Researcher: An arginine stands out in this mostly helical site, among leucines, aromatic residues and a lysine. The target is a DUF3227 domain-containing protein from a Desulfurococcaceae archaeon, and the binder is a nanobody, numbered sequentially.

Target: MISRSSRVDKDELISYVRSYSLRVMPGLLNILNKVFIARFGTDMVALFLNDSKKVYETLLSLYGNEDTVTLIMSYLLIKPMLIRLGRLDLVDKALTLAMKNPEGFREMLRSLNVDL

Starting nanobody: QVKLEESGGGLVQAGGSLRLSCAASGSLSSLLVVGWFRQAPGKEREFVADITIRGGSTYYADSVKGRFTIYRDNYKNTVYLQMNSLKPEDTAVYYCNADDDSNSADYWGQGTQVTVSS

Modeller: All structures and outcomes here are computed predictions, untested by experiment. Each trial is compared with the baseline, the best design up to that point.

Researcher: Good or bad for binding: D50A, in the binder's CDR2?

Modeller: Very bad, by prediction. Binder Asp50 forms a salt bridge with that arginine, target Arg39. Alanine has no charge to offer it, and no reliable binding pose emerges.

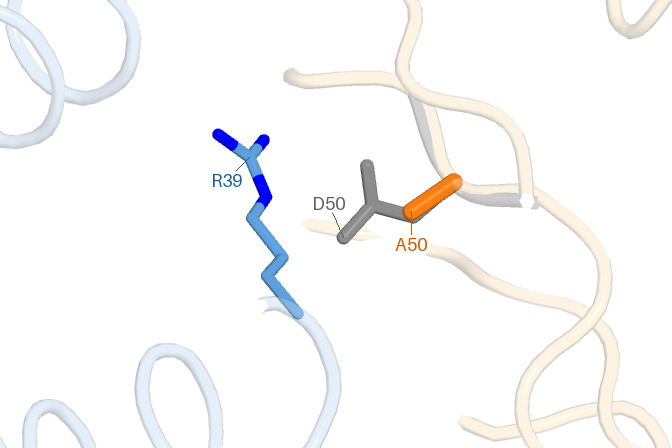
D50A overlaid on the baseline pose near target Arg39, with the old side chain gray, the new one orange and target residues blue. Throughout, dashed lines are the polar contacts of just the one model drawn; the discussion ignores those that don't recur across predictions.

Researcher: Is the D50Q variant expected to keep, gain or lose binding?

Modeller: It is likely to lose a great deal. Glutamine can hydrogen-bond but is neutral, and the pose is again uncertain. Polarity alone seems insufficient opposite target Arg39.

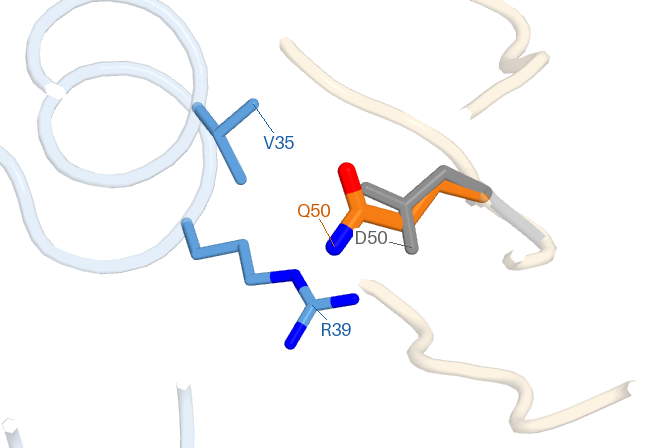
D50Q overlaid on the baseline pose, with target Val35 and Arg39.

Researcher: Say what D50W does to the interaction.

Modeller: It loosens the predicted interaction sharply, leaving no dependable pose. Tryptophan can stack against arginine, but here a large ring apparently cannot stand in for the salt bridge.

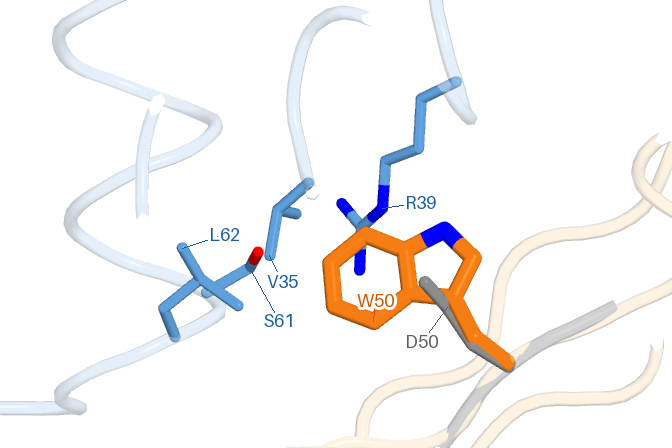
D50W overlaid on the baseline pose, with target Val35, Arg39, Ser61 and Leu62.

Researcher: Would D101P, in CDR3, leave the nanobody binding any differently?

Modeller: Yes, far more weakly in the model. Binder Asp101 hydrogen-bonds to target Tyr63, whereas proline only grazes target Gly27 and Ile31. Binder Thr52 also loses its hydrogen bond to the target's Ser61 backbone, and binder Ser104 leaves target Gly27, so the disturbance spreads.

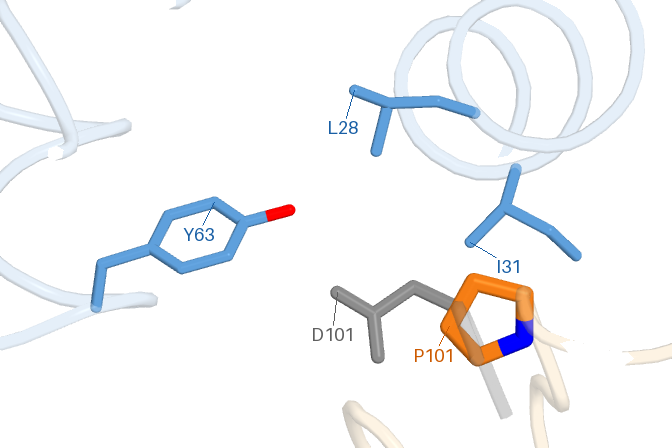
D101P with target Leu28, Ile31 and Tyr63.

Researcher: If L32G went into CDR1, would the complex be more or less stable?

Modeller: Much less stable, as computed. Binder Leu32 rests against target Leu62 and Tyr63. Glycine removes that hydrophobic side chain, which probably explains why no convincing pose remains.

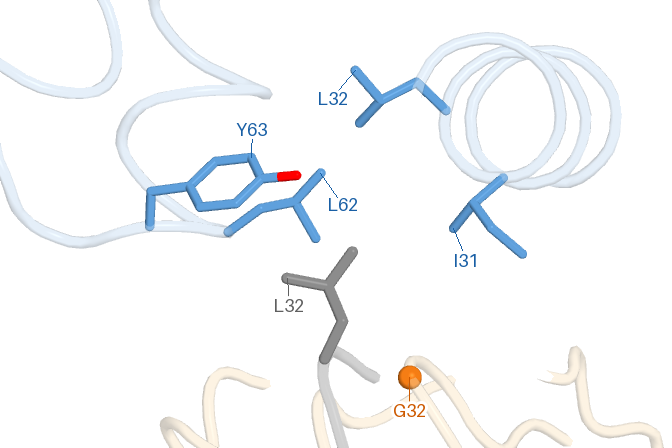
L32G with target Ile31, Leu32, Leu62 and Tyr63.

Researcher: How does D50P look for binding?

Modeller: Very poor, in the prediction. The nanobody adopts a different pose, with Pro50 against target Leu71 and Tyr75 instead of Arg39. Alanine, glutamine, tryptophan and proline all remove the negative charge, which suggests a common cause.

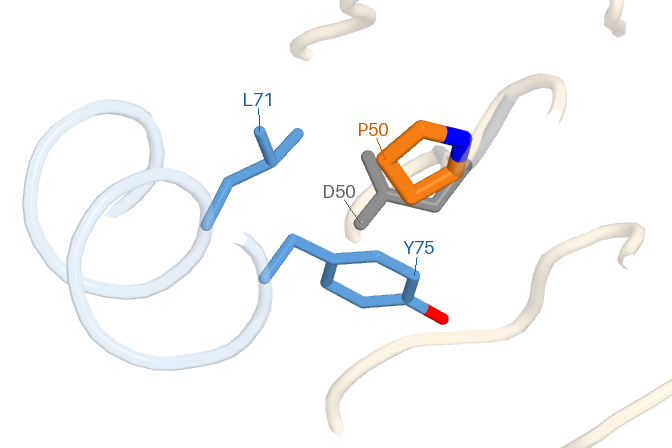
D50P with target Leu71 and Tyr75, the old binder overlaid on the new pose.

Researcher: Is N97F, in CDR3, good or bad for binding?

Modeller: Predicted to be very bad. Binder Asn97 hydrogen-bonds to target Lys34, and with phenylalanine the nanobody cannot be placed reliably. The ring's bulk or the lost polarity could be responsible.

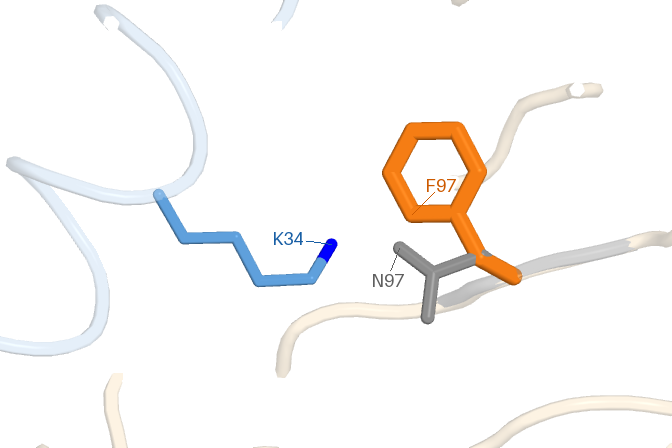
N97F overlaid on the baseline pose, with target Lys34.

Researcher: Should I expect D101R to keep, gain or lose binding?

Modeller: Expect a heavy loss, with no trustworthy pose. Arginine is longer and oppositely charged and, like proline, lacks the carboxylate that accepts a hydrogen bond from target Tyr63. That group may be what this position needs.

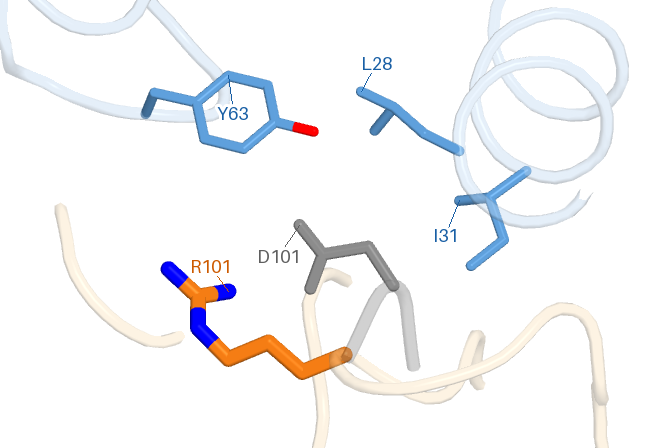
D101R with target Leu28, Ile31 and Tyr63.

Researcher: What does S104A, in CDR3, do to the interaction?

Modeller: It tightens the modelled interaction, so S104A enters the baseline. Both serine and alanine sit against target Gly27. The contacts show no reason for the gain, though a methyl group may suit this close approach to a helix better than a hydroxyl that must shed water.

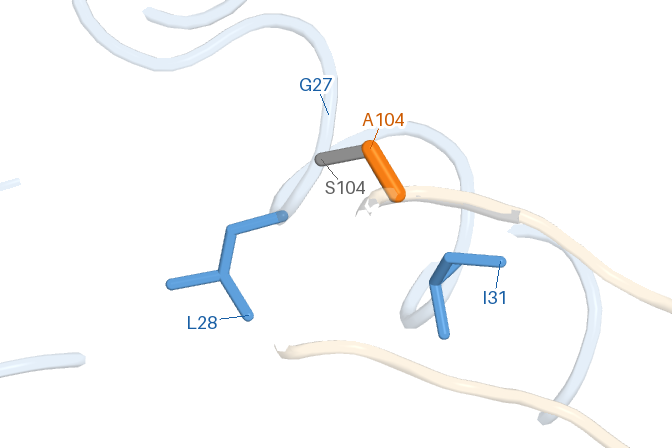
S104A with target Gly27, Leu28 and Ile31.

Researcher: Would D100V, also in CDR3, bind any differently from this baseline?

Modeller: Yes, much more weakly, by prediction. Either side chain only brushes target Ile31, but binder Asp99 loses its contact with Ile31, and binder Asp101 its hydrogen bond to target Tyr63. CDR2 gains contacts, with Asp50 against target Arg39, Arg54 against target Tyr63 and Gly55 bonding backbone to backbone with target Ser61, yet these do not compensate. Binder Asp100 may help shape CDR3.

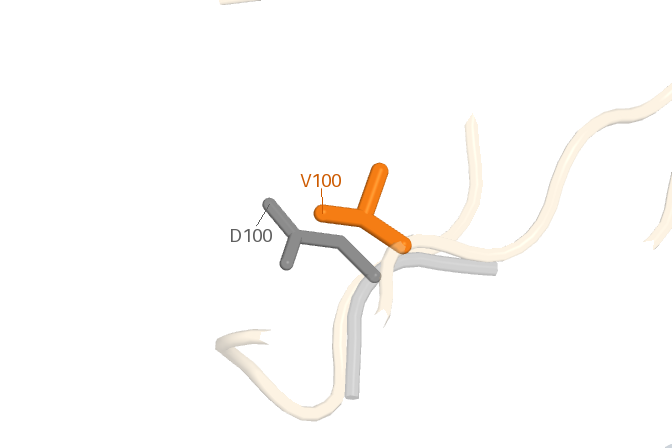
D100V, with no target residue near enough to draw.

Researcher: With S102I in CDR3, would the complex be more or less stable?

Modeller: More stable in the model, and the replacement joins S104A in the baseline. Neither serine nor isoleucine touches the target consistently. Binder Arg54 regains its starting contact with target Tyr63, so the effect may be indirect, perhaps through loop shape.

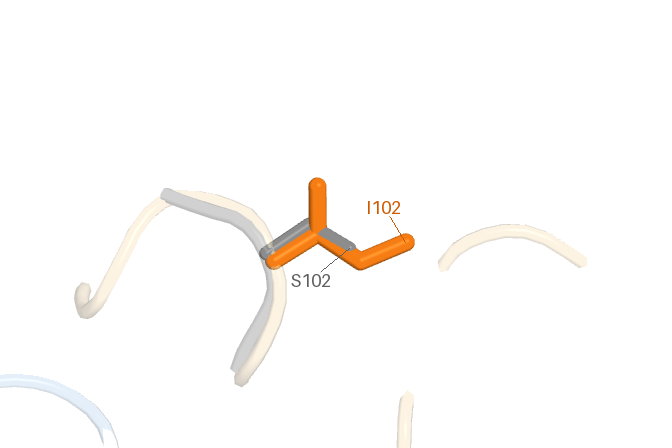
S102I, with no target residue near enough to draw.

Researcher: How does R54Y, in CDR2, look for binding?

Modeller: Unremarkable, with predicted binding about unchanged, so the baseline keeps arginine. Tyrosine lies against target Tyr63 as arginine does, and also reaches target Gly64. Either flat group seems adequate there.

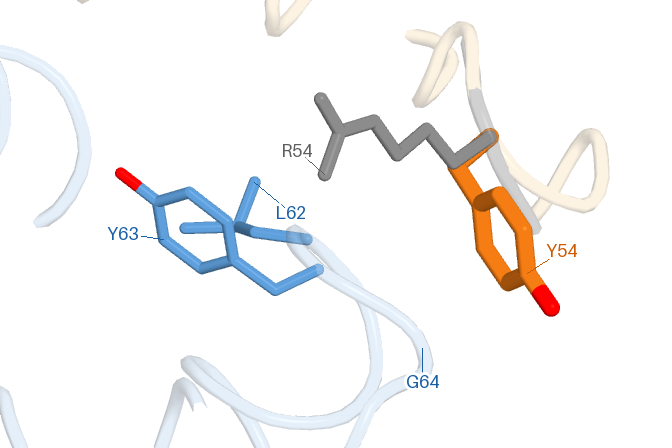
R54Y with target Leu62, Tyr63 and Gly64.

Researcher: Good or bad for binding: A105E, in CDR3?

Modeller: Neither, as computed, and it is not carried forward. Alanine and glutamate both just skim target Ile31, and the added charge finds no partner on the target.

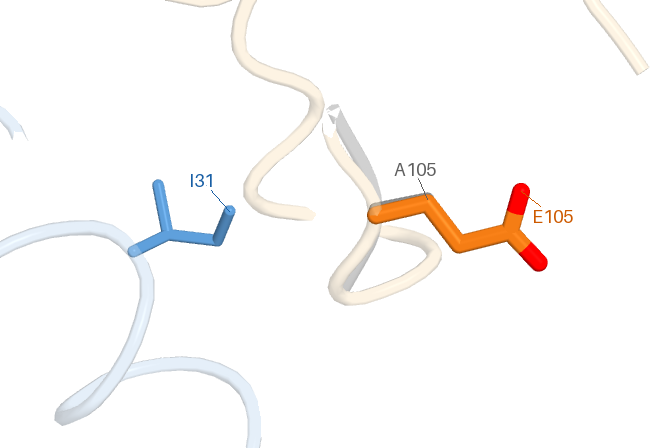
A105E with target Ile31.

Researcher: Is L32I expected to keep, gain or lose binding?

Modeller: It is likely to keep it, and leucine stays in the baseline. Isoleucine covers the same target residues, Leu62 and Tyr63. Set beside the glycine result, this suggests hydrophobic bulk matters more than exact branching.

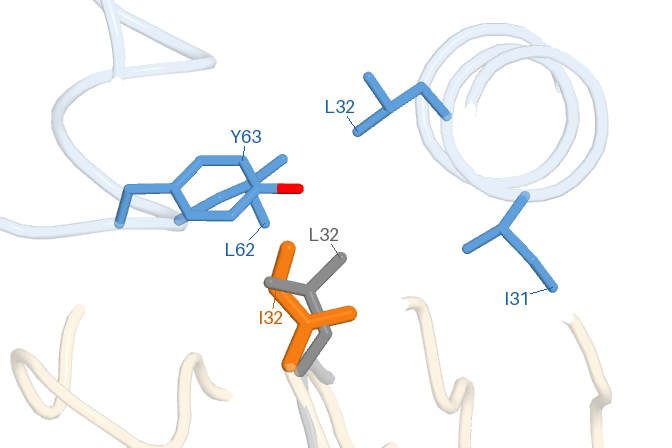
L32I with target Ile31, Leu32, Leu62 and Tyr63.

Researcher: Say what G55S, in CDR2, does to the interaction.

Modeller: Nothing notable; the predicted interaction holds, and the baseline keeps glycine. Both residues make only glancing contact with target Ser61. Binder Thr52 loses its hydrogen bond and packing there, and binder Arg54 leaves target Tyr63, so those contacts appear dispensable in this setting.

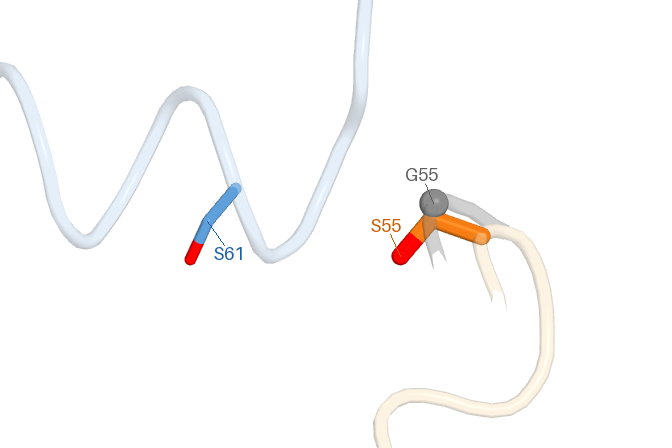
G55S with target Ser61.

Researcher: Would D99L, in CDR3, leave the nanobody binding any differently?

Modeller: Yes, more strongly by prediction, and it is carried forward. Binder Asp99 lies against target Lys34 and forms a salt bridge with it. Leucine gives up the bridge but contacts both Lys34 and target Ile31. Binder Gly55 gains a backbone hydrogen bond with target Leu62, while binder Asn97 loses its bond to Lys34. Covering Ile31 and the lysine's hydrocarbon stem plausibly outweighs the losses, especially as binder Asp106 still pairs with the lysine's charge.

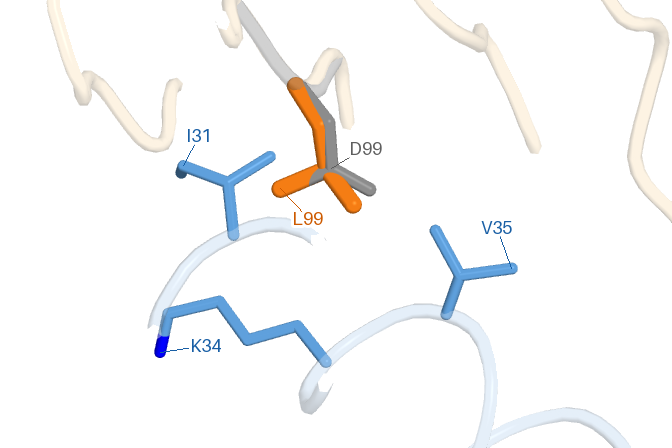
D99L with target Ile31, Lys34 and Val35.

Researcher: Which design comes out best overall?

Modeller: The one carrying D99L, S102I and S104A. Its interface is modelled with confidence, and it is predicted to bind far better than the starting nanobody.

Final nanobody: QVKLEESGGGLVQAGGSLRLSCAASGSLSSLLVVGWFRQAPGKEREFVADITIRGGSTYYADSVKGRFTIYRDNYKNTVYLQMNSLKPEDTAVYYCNALDDINAADYWGQGTQVTVSS

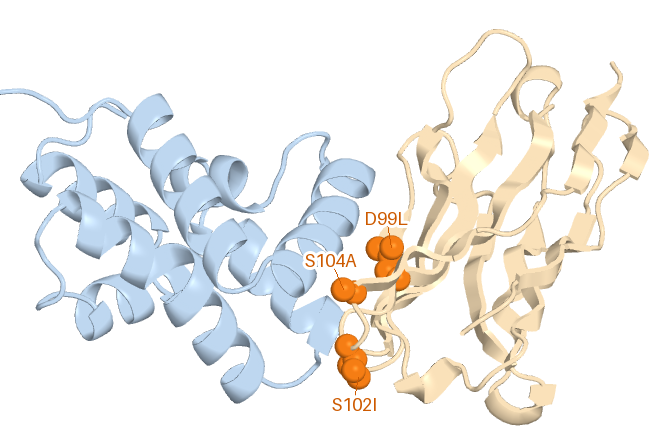
The final complex, with the target pale blue, the binder pale orange and side chains that differ from the start as orange spheres.

Researcher: What does this target want from a binder?

Modeller: The predictions favor aspartate at binder position 50 for target Arg39 and at 101 for target Tyr63, with leucine or isoleucine at 32 against target Leu62 and Tyr63. In CDR3 they favor leucine at 99 over target Ile31 and Lys34, alanine at 104 against target Gly27, and isoleucine at 102, apparently acting indirectly.

Binder Asp106 pairs with target Lys34, binder Phe37 and Phe47 meet target Ala38, and binder Tyr59 lies along target Arg39 and Phe40, though no trial probes these binder positions. Binder positions 54, 55 and 105 tolerate the replacements tried.

The predictions argue against removing the carboxylate at binder position 50 or 101, and against glycine at 32, phenylalanine at 97 or valine at 100, even though that last position hardly meets the target.